The target, a bacterial ester cyclase: MTGTEVSGHDEAEALKSVVRRNTEQVQGQGDFALFEELFADDFVDHTPQPGTTPDKAGVLVLYKRLRGAFPDFRPEIHWQTVDAGIVTTFKTYHGTHLGEFLGIAATGRVIQFETVDAMRVRDGRITDHWGVANLYSVLQQLGQLPNP

The starting design, a 94-residue minibinder: GEAAEELLRAMEALQELQEEFEDDDDDADREEERRRRLAKAYQKVYKLFKKLARELGDDGDDEDEEEFDRRFGSNRRAFARMFRFVRRDLRREQ

In silico complex, binder last:
Amino acid sequence: MTGTEVSGHDEAEALKSVVRRNTEQVQGQGDFALFEELFADDFVDHTPQPGTTPDKAGVLVLYKRLRGAFPDFRPEIHWQTVDAGIVTTFKTYHGTHLGEFLGIAATGRVIQFETVDAMRVRDGRITDHWGVANLYSVLQQLGQLPNP
Amino acid sequence: GEAAEELLRAMEALQELQEEFEDDDDDADREEERRRRLAKAYQKVYKLFKKLARELGDDGDDEDEEEFDRRFGSNRRAFARMFRFVRRDLRREQ
């Protein structure tokens, strides 16, 4: 009997790796040549951030804005899971606010914010994204929202 | 599976809720209600993610349940940060 239990684990780890490489190398290190390899040309963002288009170009704009505002932008992955080709990741992003972000001039403040996202991977490429981030918390950390 | 699909629907619902609030004015009572609805929607996403992680990250043994709770619980600070603003509002500290 072949050891097919290992095969299923290996496939899940390969899918997680695609997403982890995007998170750590593209977002965290600015490897935009890798971005072009990892995202499908027909990618759809089902939860696009304000001011971005729901496609591959929109994600590129977002990633460059984040790195421009936070030159030390660094993801910290806490947990990943896979179901039916969809990789779900829980992570914290870290950064120092050293460039304009959302119309807010650099404050020098250190921020952290959590995300949960889900990305469908097909043929080694990311084809879909769903995600949530507590941007409300970011604005509070930057002094832009009232404290209670 | 079903757990992942529930999570995706919750993420889309949260997006729709956020878009709904982008069109609102600066009414203070409506702003507080918006925050409460958003906090609940975020909490639902994290609860569904935990459910998914338990169902799919389990290596199939009952002894793993305590280890799962410990490993997943190591993210407690990150979860608490997600809701920190809402909790301060709800406590009404002066």

The site is largely an exposed sheet, offering the target's W79, F90, V116, W130 and V132, with the acidic D83 in one strand and the helical Y136 nearby. The binder lays three helices against it. All structures and binding effects here, however plausible, are computed rather than measured.

Problem: Would the binder with L to I at position 52 outcompete the starting design?

Solution: No, it is predicted to lose, and the substitution is dropped. In the binder's second helix, L52 rests against the target's T81; with isoleucine, no reliable complex emerges. Branching next to the backbone may suit this spot or the helix poorly.

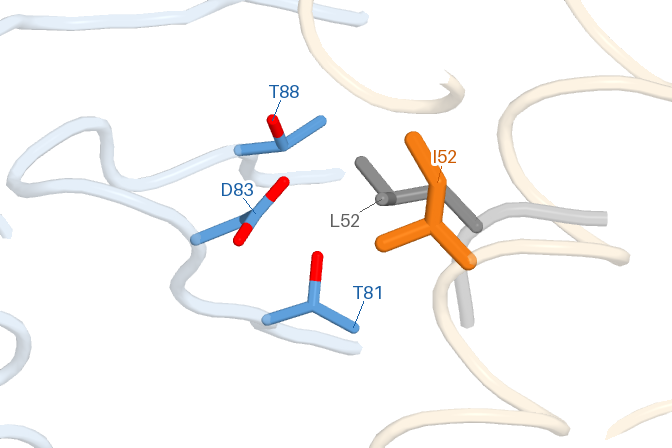
L to I at position 52 near the target's T81, D83 and T88, with the old side chain gray, the new one orange and target residues blue. The close-ups each come from a single predicted structure, whose polar contacts are dashed; the description keeps to bonds found in a majority of the models.

Problem: True or false: with G to S at position 1, Q to H at 15 and D to V at 25, the binder is predicted to bind less well than the starting design.

Solution: False; predicted binding improves, and all three substitutions are kept. Position 1 retains its backbone hydrogen bond to the target's D83. In the first helix, H15 still meets the target's T47 but loses glutamine's hydrogen bond to the P48 backbone. Loop position 25 makes no lasting contact either way. The binder's Q18 gains a hydrogen bond to the target's A133 backbone, which may help, but no single substitution can be credited.

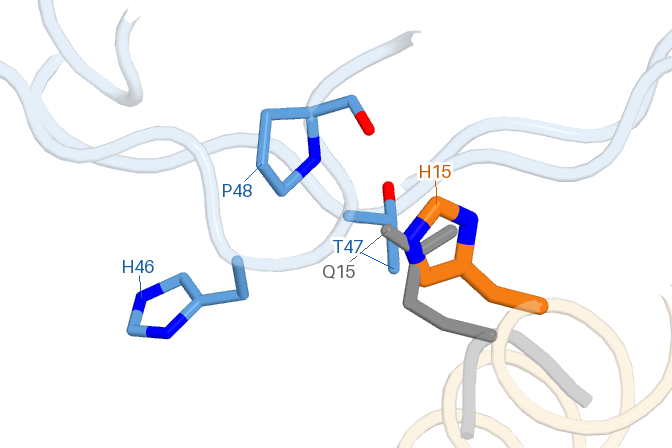
Q to H at position 15 beside the target's H46, T47 and P48.

Problem: What is the predicted binding consequence of M to L at position 11?

Solution: None. The best design so far keeps methionine. Leucine at this first-helix position loses the target's D117 but still covers V116, W130 and V132, suggesting that either greasy side chain serves.

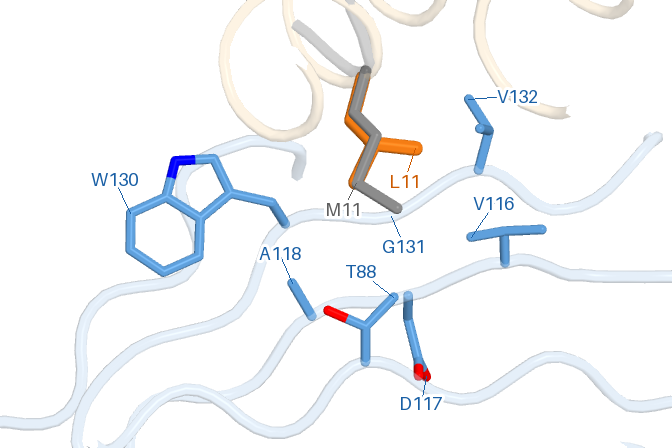
M to L at position 11 among target residues including V116, W130 and V132.

Problem: Would F to L at position 21 help or hurt the modelled interaction?

Solution: Neither, really, so phenylalanine stays. In this design, neither side chain at this first-helix position touches the target consistently, which probably explains the tie.

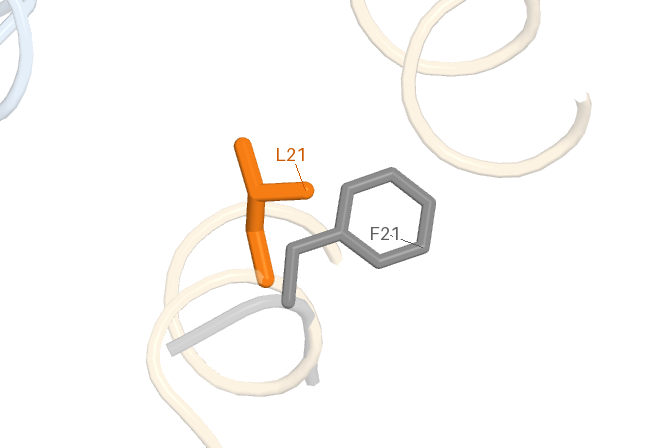
F to L at position 21, with no target residue close enough to draw.

Problem: What is the expected outcome of F to N at position 49, F to Y at 68 and F to V at 85?

Solution: Probably much diminished binding, and the set is discarded. No dependable pose remains. Beforehand, F49 in the binder's second helix lies across the target's W79, T88 and F90, while in the third helix F68 meets W79 and F85 grazes Q140. Putting a small polar asparagine on that aromatic patch is the likeliest cause, though it is not tested alone.

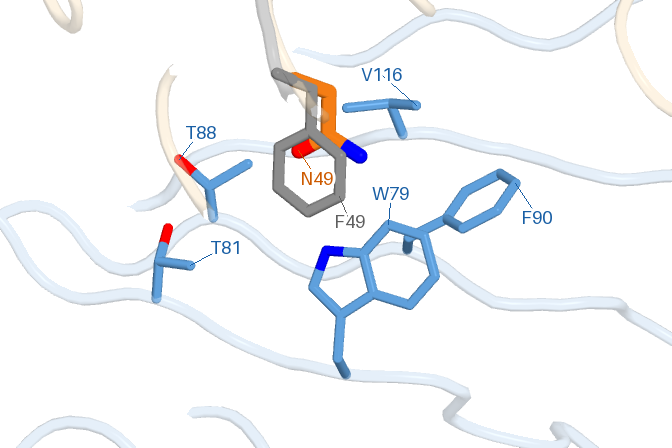
F to N at position 49 near the target's W79, T81, T88, F90 and V116.

Problem: Would the variant with Q to L at position 18 outcompete the best design so far?

Solution: No, it is predicted to lose badly, so glutamine stays. From the first helix, Q18 hydrogen-bonds to the target's A133 backbone. Leucine's side chain cannot do this, and the model finds no convincing complex, suggesting that this polar contact anchors the binder.

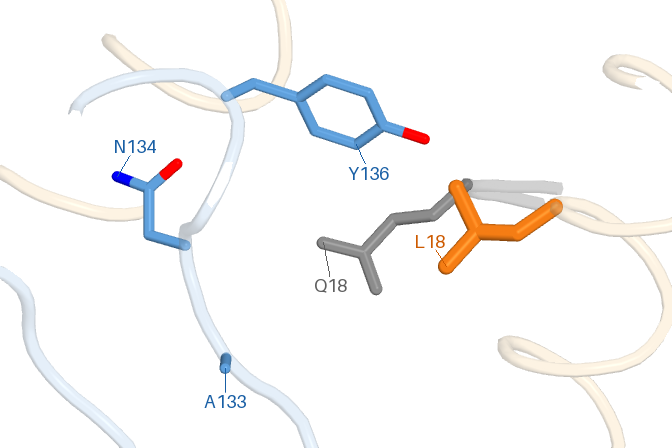
Q to L at position 18 near the target's A133, N134 and Y136.

Problem: True or false: with L to E at position 56, the binder is predicted to bind less well than the best design so far.

Solution: False; it is predicted to bind better, and E56 is carried forward. Leucine at this second-helix position leans on the target's charged D83. Glutamate instead forms a salt bridge with the target's K16 and a hydrogen bond with T81, which the binder's F49 and L52 now also engage. A carboxylate apparently suits this polar area better than a hydrocarbon.

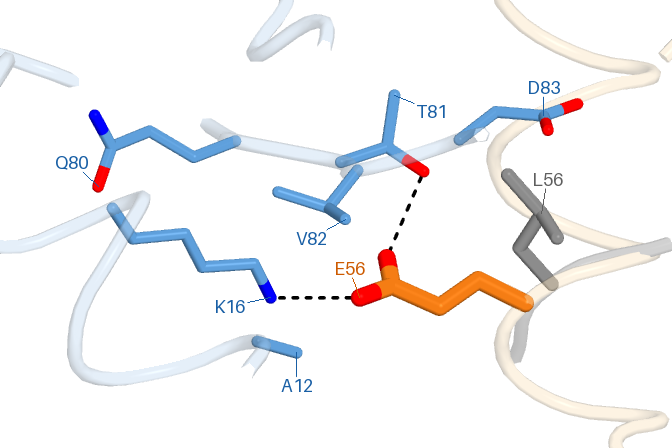
L to E at position 56 among target residues including K16, T81 and D83.

Problem: What is the predicted binding consequence of E to Q at position 19, E to L at 22 and R to G at 84?

Solution: None. The set is not kept. In the binder's first helix, Q19 only brushes the target's P50, while L22 settles against L135, which Q18 now reaches too. In the third helix, glycine gives up a faint touch on the target's N134. The binder's M11 and Y42 lose packing on the target's V132 and A133, respectively, so gains and losses may cancel.

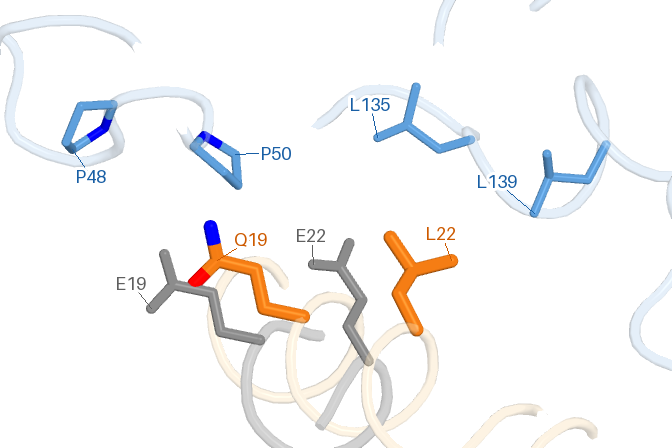
E to L at position 22 and E to Q at 19 near the target's P48, P50, L135 and L139.

Problem: Would E to K at position 12, A to K at 78 and V to T at 86 help or hurt the modelled interaction?

Solution: Neither, really, and none is adopted. In the first helix, E12 packs against and hydrogen-bonds to the target's W130, whereas lysine bonds to the H46 backbone. In the third helix, K78 meets the target's H78 and F90 as alanine does, and position 86 remains marginal. One polar partner may simply replace another.

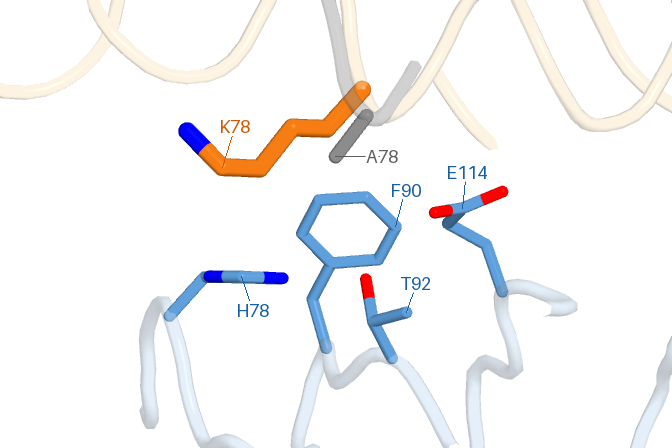
A to K at position 78 near the target's H78, F90, T92 and E114.

Problem: What is the expected outcome of F to M at position 72?

Solution: Probably diminished binding, so phenylalanine stays. Methionine still reaches from the third helix to the target's W79, but the binder's neighbouring F68 loses its hold there. A rigid ring may organize packing around the tryptophan better than a flexible chain.

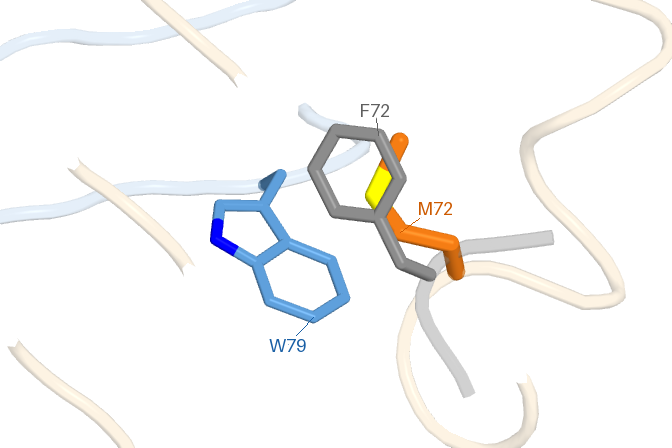
F to M at position 72 beside the target's W79.

Problem: Would the variant with A to Y at position 53 outcompete the best design so far?

Solution: No, it is predicted to lose by a wide margin, and alanine stays. From the second helix, A53 sits against the target's W79. Tyrosine touches T81 as well, but the binder's F49, L52 and E56 all lose contacts with that threonine. The bulky ring seems to wedge its neighbours away.

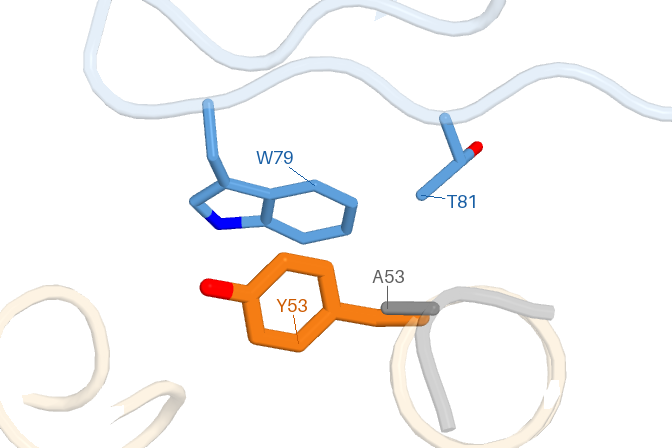
A to Y at position 53 beside the target's W79 and T81.

Problem: True or false: with L to D at position 52, N to D at 75 and R to W at 84, the binder is predicted to bind less well than the best design so far.

Solution: True, far less well in the prediction, and the set is rejected. D52 hydrogen-bonds to the target's T81 but brings negative charge close to D83, and the binder's F49 and E56 lose contacts with T81. In the third helix, D75 touches the target's F90 as well as H78, while W84 finds no regular partner. Charge repulsion is a plausible cause, but it is not isolated.

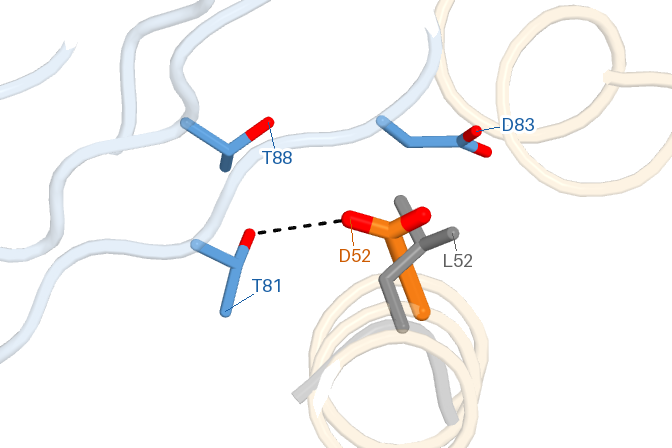
L to D at position 52 near the target's T81, D83 and T88.

Problem: What is the predicted binding consequence of M to L at position 11, E to L at 22 and N to A at 75?

Solution: Improvement. All three are carried forward. L11 covers the target's V116, W130 and G131, L22 packs against L135 and L139, and A75 rests on F90 where asparagine meets H78. The binder's Q18 adds a hydrogen bond to the target's L135 backbone and V25 reaches L145, although Y42 lets go of A133. Better nonpolar matching may explain the gain. Both leucines appear in earlier tied trials, but that does not prove A75 responsible.

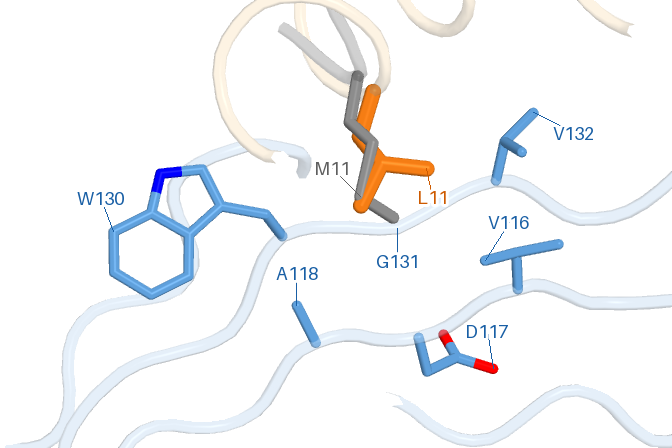
M to L at position 11 near target residues including V116, W130 and G131.

Problem: Would A to E at position 4, F to R at 21 and V to I at 45 help or hurt the modelled interaction?

Solution: Hurt, severely, and the set is dropped. No credible pose is found. In the best design so far, the first helix's A4 and F21 touch the target's D83 and Y136, respectively, and the second helix's V45 meets V116. Acid beside acid, a lost aromatic contact or crowding could each be responsible.

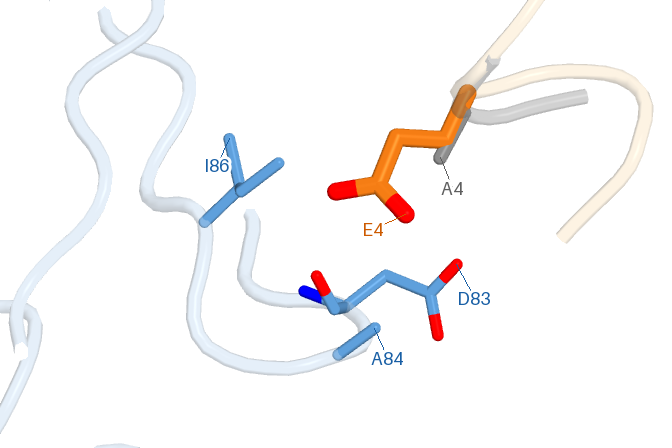
A to E at position 4 near the target's D83, A84 and I86.

Problem: What is the expected outcome of A to L at position 4?

Solution: Probably unchanged binding, so alanine stays. Leucine keeps the contact with the target's D83 and adds I86, but the binder's L8 loses I86 in exchange. There seems to be room for a larger uncharged side chain, with no net benefit.

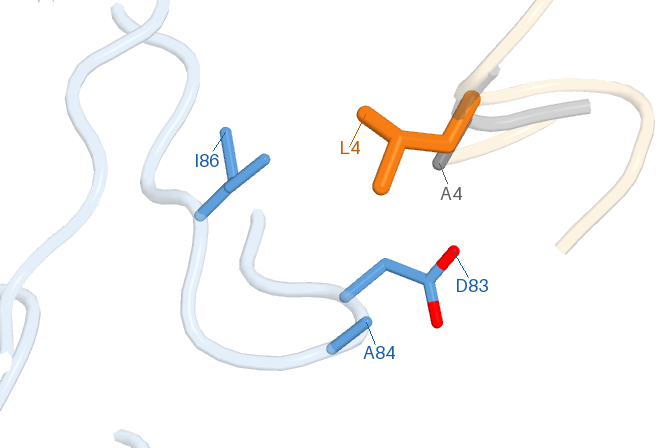
A to L at position 4 near the target's D83, A84 and I86.

Problem: Would the variant with L to V at position 11, E to M at 56 and R to L at 71 outcompete the best design so far?

Solution: No, it is predicted to lose and is set aside. The shorter V11 trades the target's V116 for V132. M56 lies against the target's D83, giving up the K16 salt bridge and a hydrogen bond to the V82 backbone. In the third helix, L71 meets the target's W79 as arginine does. Losing the salt bridge fits the earlier result at position 56, though the other substitutions may contribute.

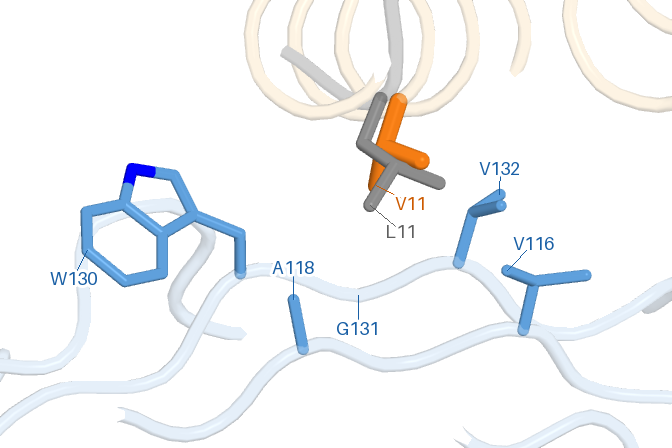
L to V at position 11 near the target's V116, A118, W130, G131 and V132.

The best design overall comes from trial 13 and is predicted to bind far better than the start, with a confidently modelled interface: SEAAEELLRALEALHELQEEFLDDVDDADREEERRRRLAKAYQKVYKLFKKLAREEGDDGDDEDEEEFDRRFGSARRAFARMFRFVRRDLRREQ

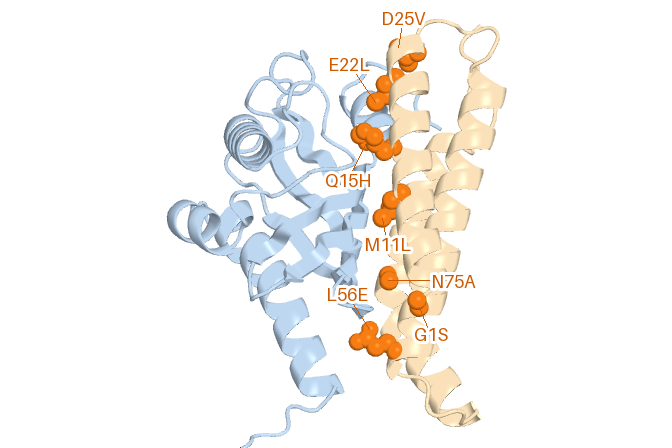
The whole final complex, with the target pale blue, the binder pale orange and side chains that differ from the start as orange spheres.

The predictions favor a nonpolar core with well-placed polar anchors. Around the target's W79 and F90, they favor phenylalanine at binder positions 49 and 72, a small residue at 53, and leucine at 52 beside the target's T81. Binder position 11 takes leucine or methionine against the target's V116 and W130. The anchors are the binder's Q18, hydrogen-bonding to the target's A133 and L135 backbone, and E56, pairing with the target's K16. The binder's L22 and A75 suit nonpolar patches, though they win only in combination with L11.

The predictions disfavor bulk at binder position 53, isoleucine at 52, methionine at 72 and leucine at either anchor. Acids at binder positions 4 and 52, close to the target's D83, also look risky, although that evidence comes only from combined substitutions.